Designing a nanobody against Meloidogyne major sperm protein

The target is major sperm protein from Meloidogyne: MALNIDPPASTFDSVKGGLNKHTIVNTTDKRHAFKIKCSNNMFYRVSSVYGFVDPNGKKPIDVHRLPGGSPGADRFVVQWAEVPAEESDPKAPFLAQAQSGEVVFNVTANPAGTNSAAANSAAAPPAAEEKKE

The starting nanobody, numbered sequentially along its chain, is: ELQLVESGGGLVQAGGSLTVSCAASGFISNLFFEGWSRQAPGKERELVAAILLGRIITYADTVKGRFTISRDNAKNTLYLQMNSLKPEDTAMYYCAKGFLRGNEVDLYWGQGTQVTVSG

This is the structural model for those sequences.
């Protein structure tokens, strides 16, 4: 497996959303391009949908969940393709459908208050005001 | 302390247009999320439109092409322009803002403004 994701899974509060930091790790001596797809584009965003990872290198990826939606499981697929050093467009191998592998990365959104033992503000039902700075 | 106050709701005929506003009072840092959700009677609240990190805009499929979210930074006000309104858009519309504290989100809601689409 050329690329790995560390940590290999992500957990969010479904009501509040949040930010989790991950890293794409290239364990090979070959440069790779990547593309990230998600099963739930309404609620999830990533900091880079396309990019490169240098030989034996790492690429930080932030995963964001928007507030709301139902608790549940979704997944990301990280596709990758080996590319030469002179390749300047990380989309090119995927437009040509020349990806050489992929890895699945699971994401879970838990019901409010079950994802964090730290005291998030108690969120009132939407008809109530929030008293926070 | 942060307060969010929605306004601009009302009764409108099907096919019509309406803009709802959300004025925020108080200082805001580490803004993660601004958005509009709606809740019709007997239904769960659903996200309608959002701006993530001040720049990434998303819409629910049911409103895409008809609704536009925007922000006026000088007035600290979030807008939702709703065009081509349908009876199924009838709902209480709520503004929300979320702020990052580390990896966690502090989420604030307004009181809501009623939008009713007749015809």
């Amino acid at each position: 497996m050329a690329l790995n994701i560390d940590p290999p899974a992500s957990t969010f509060d479904s009501v509040k959303g949040g930010l989790n930091k991950h890293t794409i790790v290239n364990t090979t001596d070959k440069r790779h391009a990547f593309k990230i797809k998600c099963s739930n584009n309404m609620f999830y965003r990533v900091s880079s949908v396309y990019g490169f990872v240098d030989p034996n290198g790492k690429k930080p990826i932030d995963v964001h969940r928007l507030p709301g939606g139902s608790p549940g499981a979704d997944r990301f697929v990280v596709q990758w393709a080996e590319v030469p050093a002179e390749e300047s467009d990380p989309k090119a191998p995927f437009l040509a459908q020349a990806q050489s592998g992929e890895v699945v990365f699971n994401v879970t959104a838990n019901p409010a208050g079950t994802n964090s033992a730290a005291a998030n503000s108690a969120a009132a039902p939407p008809a109530a005001e929030e008293k926070k700075e | 302390e942060l307060q969010l106050v929605e306004s601009g709701g009302g009764l409108v005929q099907a096919g019509g247009s309406l803009t709802v506003s959300c004025a925020a009072s108080g200082f805001i840092s580490n803004l993660f999320f601004e958005g509009w959700s709606r809740q019709a009677p007997g239904k769960e609240r659903e996200l309608v439109a959002a701006i993530l990190l001040g720049r990434i805009i998303t819409y629910a499929d049911t409103v895409k092409g008809r609704f536009t979210i925007s922000r006026d930074n000088a007035k600290n006000t979030l807008y939702l322009q709703m065009n081509s309104l349908k009876p199924e858009d009838t709902a209480m519309y709520y503004c929300a803002k979320g702020f990052l504290r580390g990896n966690e989100v502090d989420l604030y809601w307004g009181q809501g403004t009623q939008v009713t689409v007749s015809g």

All structures and outcomes here are computed rather than measured, with each mutation judged by how a prediction model scores the interface.

What does T58F+E104D do to the starting nanobody? It is predicted to impair binding. T58, in the binder's CDR2 loop, hydrogen bonds to target R45, while E104 in CDR3 only grazes target A118 and N120. Phenylalanine lacks threonine's hydroxyl and may forfeit that bond, but the new complex is too uncertain to tell. The parent sequence is unchanged.

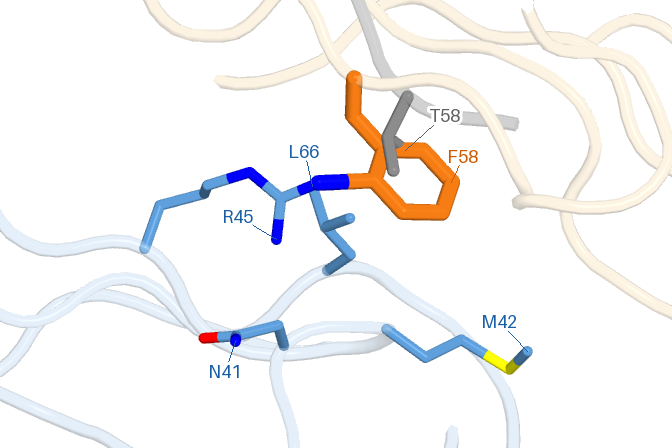
T58F near target M42 and R45, with the old side chain gray, the new one orange and target residues blue. In every panel, a dashed line is a polar contact in that particular model; the discussion ignores those that don't recur across predictions.

How does F32L+Y108T compare? The calculation strongly disfavors it. F32 in CDR1 rests against target G18 and H64, whereas Y108 in CDR3 has no consistent partner. Glycine leaves the target backbone accessible to a flat ring, which leucine may replace poorly, though the model cannot place this design reliably.

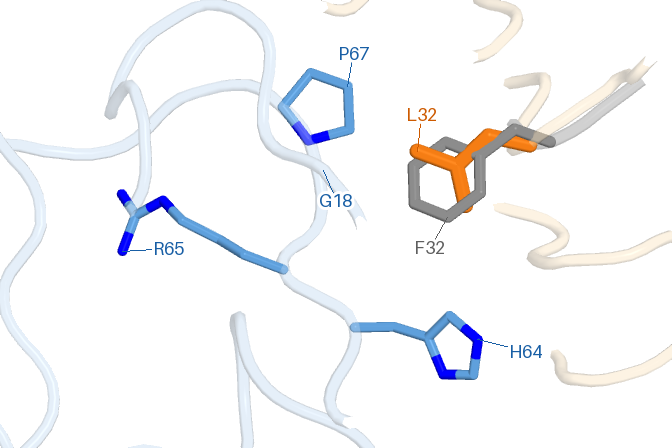
F32L, laid onto the earlier pose, beside target G18 and H64.

What about F33I+Y108K? This design is far inferior by the score, and its position on the target is unresolved. In the parent sequence, F33 in CDR1 lies against target L66 and P67. Aromatic rings pair well with proline, so isoleucine may cover this nonpolar patch less well, although the new charge at binder position 108 could also matter.

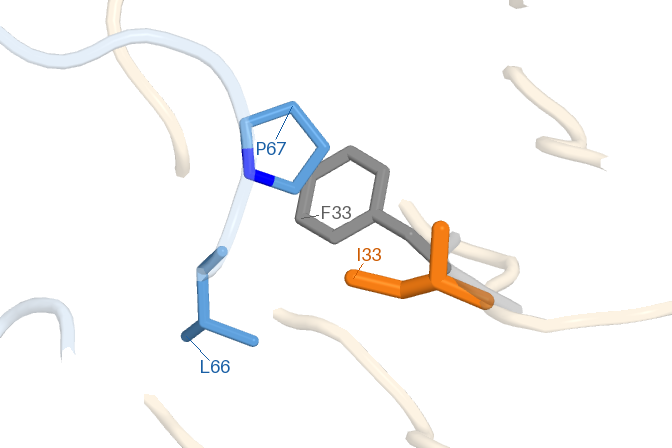
F33I beside target L66 and P67.

What follows from the conservative pair L52I+D106E? Predicted binding falls sharply, leaving no dependable arrangement to inspect. L52 in CDR2 sits against target R45 and H64, while D106 in CDR3 makes no lasting contact. Isoleucine branches closer to the backbone than leucine, so shape may matter here as well as hydrophobicity.

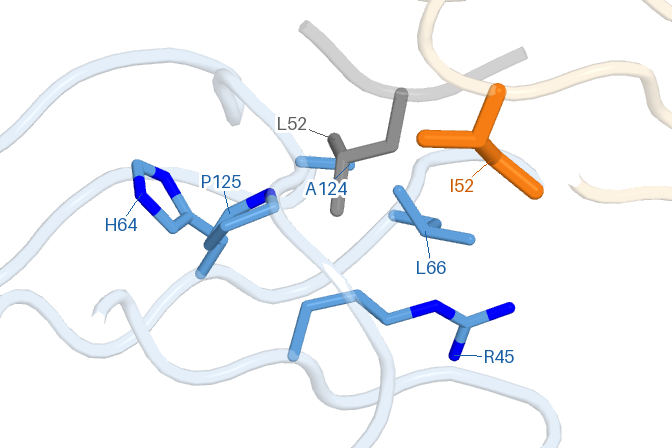
L52I near target R45, H64 and L66.

How does the more polar F32T+I56E fare? It is heavily disfavored by the calculation. Threonine removes the ring that meets target G18 and H64, and glutamate replaces a CDR2 isoleucine that leans on target R45. An acid could in principle pair with that arginine, but no trustworthy complex emerges. Lost nonpolar surface is a plausible cause.

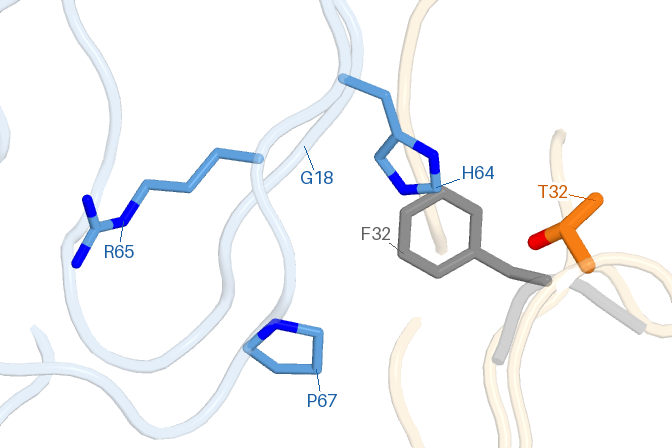
F32T near target G18 and H64.

And F32P+Y59F? This pair is predicted to impair binding severely. Proline gives up the aromatic contact with target G18 and H64 and restricts the CDR1 backbone, while Y59 in CDR2, which only brushes target M42, loses its hydroxyl. The proline seems the likelier problem, though the modelled placement is too doubtful to confirm it.

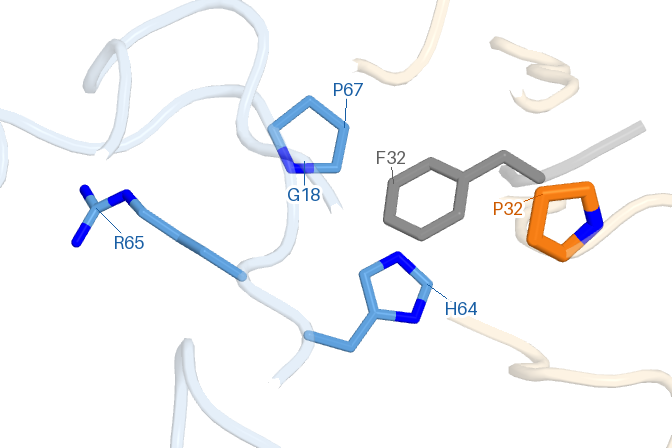
F32P with target G18, H64, R65 and P67.

What happens with two new leucines, F33L+E104L? The design scores far below the parent sequence and has no clear binding geometry. Binder position 33 stays hydrophobic but loses the ring that covers target L66 and P67, and position 104 loses its charge at the edge of the interface. Either could contribute.

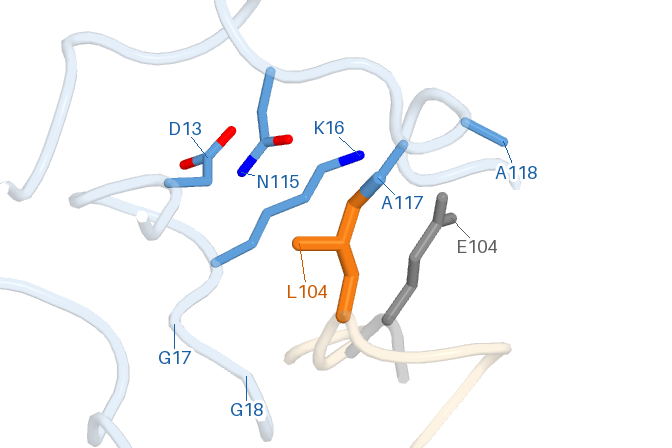
E104L near target K16, G17 and A118.

Where does T58N+V105L land? It is much inferior by the score. Asparagine can form hydrogen bonds, but its geometry differs from that of the threonine bonded to target R45. Leucine lengthens V105, a CDR3 residue nestled against target K16. Both could disturb a close fit, although the new contacts cannot be read with confidence.

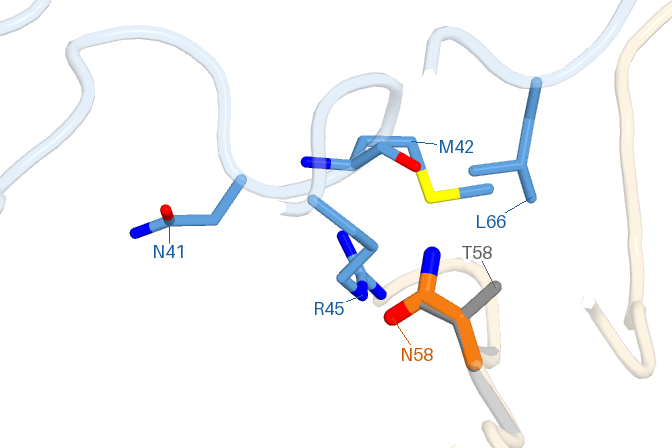
T58N, overlaid on the earlier pose, near target M42 and R45.

What comes of trimming two side chains with F33S+D106G? The calculation disfavors it by a wide margin and settles on no firm orientation. Serine is probably too small and polar to replace phenylalanine against target L66 and P67. Binder D106 has no regular target partner, but a glycine there could loosen CDR3.

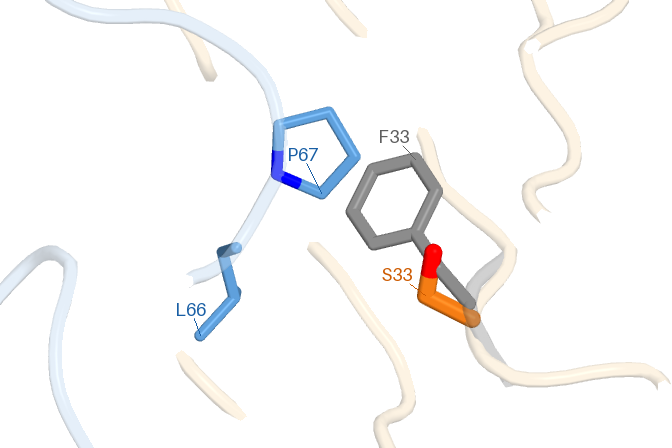
F33S, superimposed on the earlier pose, beside target L66 and P67.

How does F32W+T58S fare? It is predicted to improve binding greatly. The nanobody shifts on the target, and where F32 met target G18 and H64, W32 lies against G18, R65 and P67 and hydrogen bonds to H64. Tryptophan's broader ring system and its NH group plausibly suit this partly polar surface. Binder S58 retains a hydroxyl and the hydrogen bond to target R45. The new contacts point toward tryptophan, but the two mutations cannot be credited separately. Both are carried forward in the new parent sequence.

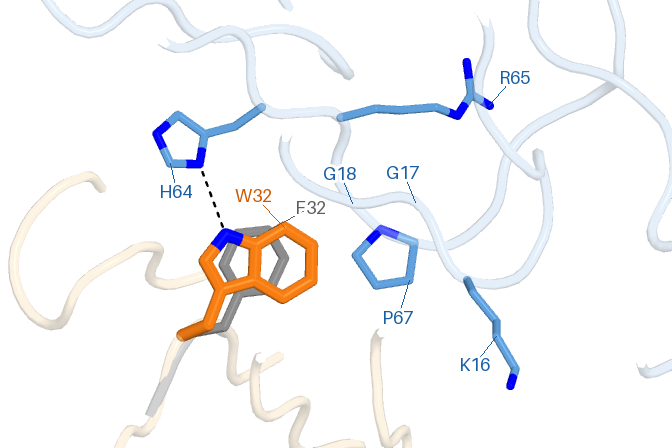
F32W among target G18, H64, R65 and P67.

On this background, what does L53V+L107V do? The design is strongly disfavored, with no reliable fit to the target. L53 in CDR2 contacts target H64, and L107 in CDR3 contacts target P67. Valine is also nonpolar but one carbon shorter, so it may fail to reach one or both.

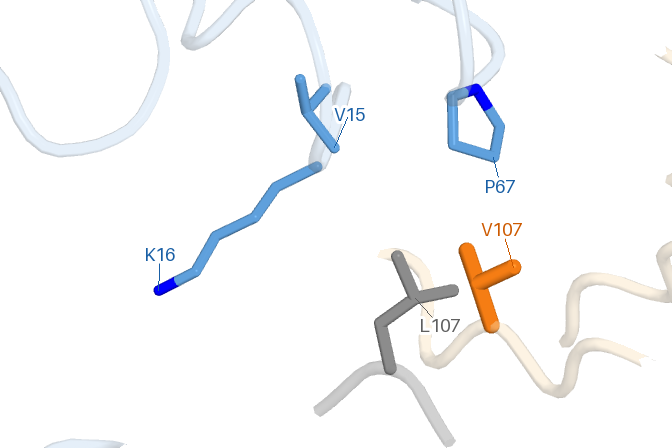
L107V near target V15, K16 and P67.

What is the effect of A50K+Y59V in CDR2? It is predicted to impair binding substantially. Binder A50 and Y59 make only glancing contact with target L66 and M42, respectively, so lost contacts explain little. A long, charged lysine may be hard to accommodate beside the target's leucine, though the resulting complex is too ambiguous to show this.

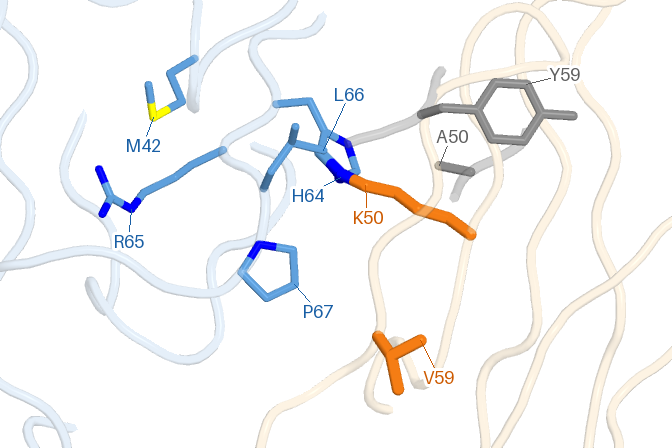
A50K+Y59V near target M42 and L66.

How about two tyrosines, L52Y+I56Y? By the score, this design is far inferior to the parent sequence. Binder L52 now fits among target R45, H64 and L66, with binder I56 also against R45. Two bulky rings could crowd this area, which would be consistent with the model finding no convincing way to seat the nanobody.

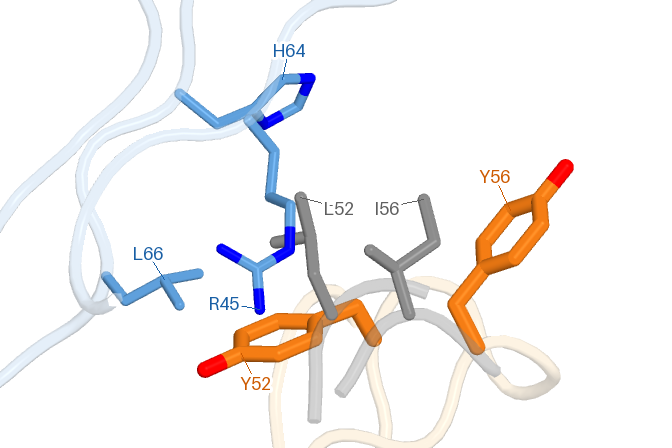
L52Y+I56Y beside target R45, H64 and L66.

What does G98A+E104D do in CDR3? The calculation favors it. Neither binder position has a steady contact in the parent sequence, but now A98 lightly touches target P67 and D104 forms a salt bridge with target K16. The nanobody also repositions: its W32 settles against target H64, its L107 reaches target V15, and its framework residue E44 hydrogen bonds to target S70.

The shorter acid may hold its charge in a better place for the lysine, and alanine may steady the loop. E104D also appeared in the disfavored first design, so its effect may depend on context or have been masked by T58F. Both G98A and E104D join the parent sequence.

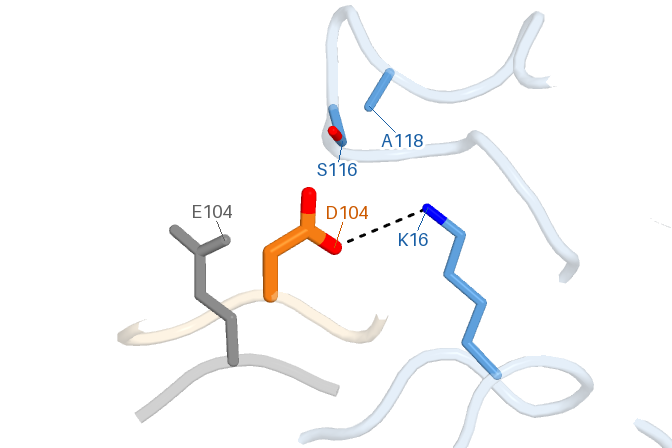
E104D with target K16, S116 and A118.

How does L52N+V105I compare with this updated parent sequence? It is predicted to weaken binding greatly, and its placement is uncertain. Asparagine puts a polar amide where leucine offers a nonpolar surface to target R45, H64 and L66. Isoleucine adds bulk where valine meets target K16, now also the salt bridge partner. Either might upset the fit.

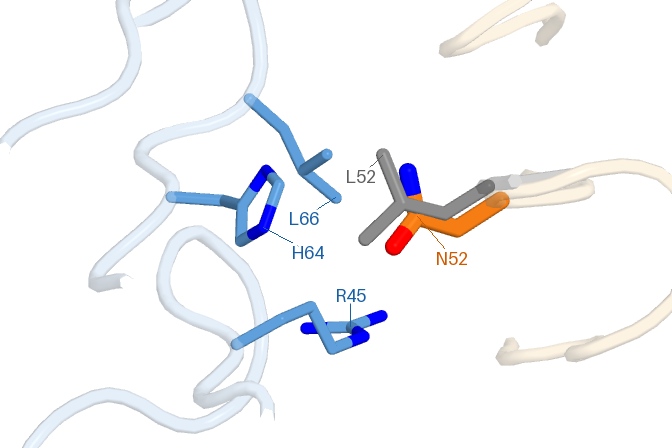
L52N near target R45, H64 and L66.

What results from F33Y+V105L? The score drops steeply, and no well-defined complex remains. Tyrosine adds a hydroxyl to the ring facing target L66 and P67, while leucine extends the side chain next to target K16. Each design that enlarges binder V105 has fared badly, hinting at limited room, although each carries a second mutation.

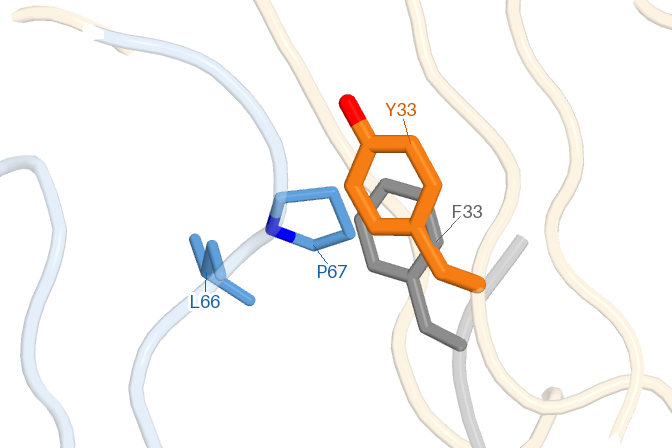
F33Y beside target L66 and P67.

And F33W+D104L? This pair is strongly disfavored by the calculation. Binder W33 keeps phenylalanine's contact with target P67 but loses L66, and L104 gives up the salt bridge to target K16 without finding another partner. As the nanobody moves, its W32 parts from target R65, its E44 from target S70 and its framework L47 from target L66. An oversized ring, the missing charge or both could drive these wider losses.

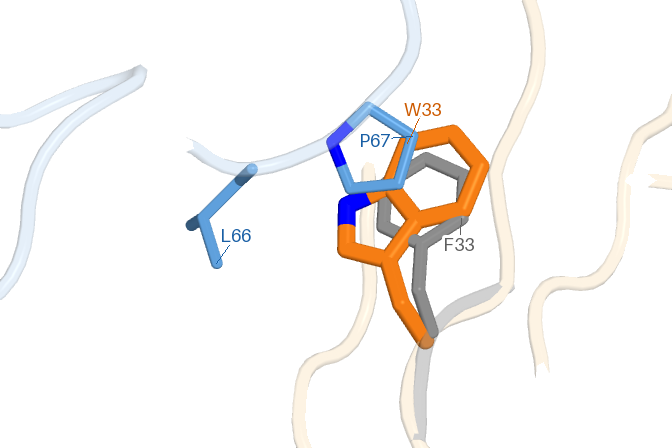
F33W near target L66 and P67, with the old binder laid onto the new pose.

What happens with F33Y+I56L? It is inferior by the score, so the parent sequence stays. Binder Y33 preserves the contacts with target L66 and P67, while L56 loses isoleucine's faint contact with target R45. These small differences do not clearly explain the result, though a hydroxyl may be costly on a nonpolar patch. The setback is smaller than with F33Y+V105L, suggesting that V105L contributes to that design's loss.

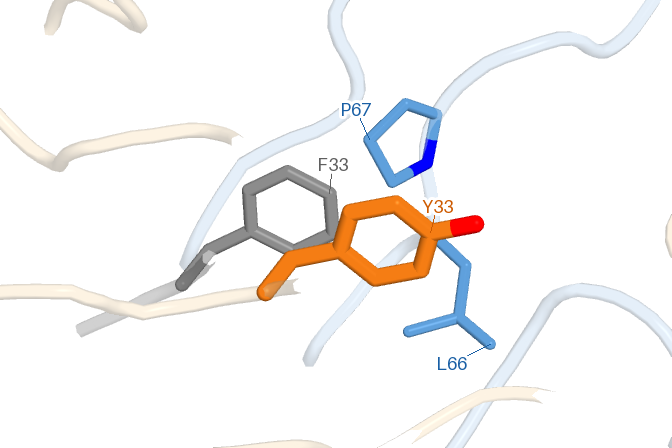
F33Y with target L66 and P67.

The best design overall is F32W+T58S+G98A+E104D, which has a confidently modelled interface and is predicted to bind far better than the starting nanobody. Its sequence is: ELQLVESGGGLVQAGGSLTVSCAASGFISNLWFEGWSRQAPGKERELVAAILLGRIISYADTVKGRFTISRDNAKNTLYLQMNSLKPEDTAMYYCAKAFLRGNDVDLYWGQGTQVTVSG

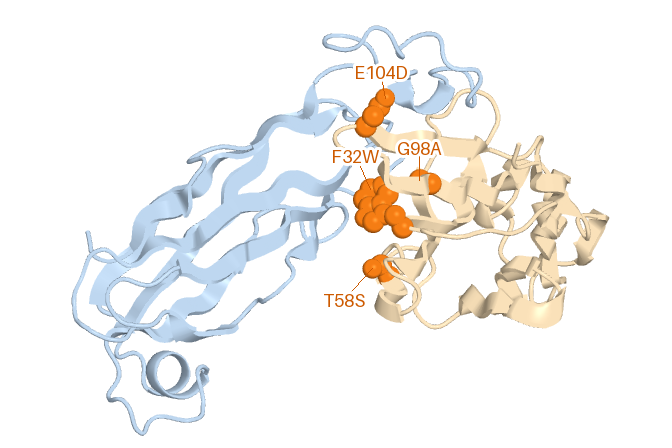
The whole final complex, with the target pale blue, the binder pale orange and side chains that differ from the start as orange spheres.

For this target, the predictions favor an aromatic and aliphatic center over the stretch from H64 to P67. The preferred binder has tryptophan at 32, combining broad contact with a hydrogen bond, and phenylalanine at 33 against target L66 and P67. Binder leucines surround them: L52 meets target R45, H64 and L66, L47 meets target F43 and L66, L107 meets target V15 and P67, and L100 meets target L19. The target's basic residues are matched by a small hydroxyl side chain at binder position 58 for R45, and by aspartate at 104 and valine at 105 for K16, accompanied by alanine at 98.

The predictions disfavor designs that remove the aromatic ring at binder position 32, replace F33 or L52 even with close relatives, shorten L53 and L107, enlarge V105, drop the hydroxyl at 58, or put lysine at 50 or leucine at 104. Because every mutation comes paired with another, these preferences are inferences, best supported at positions 32, 33 and 52, where several different replacements point the same way.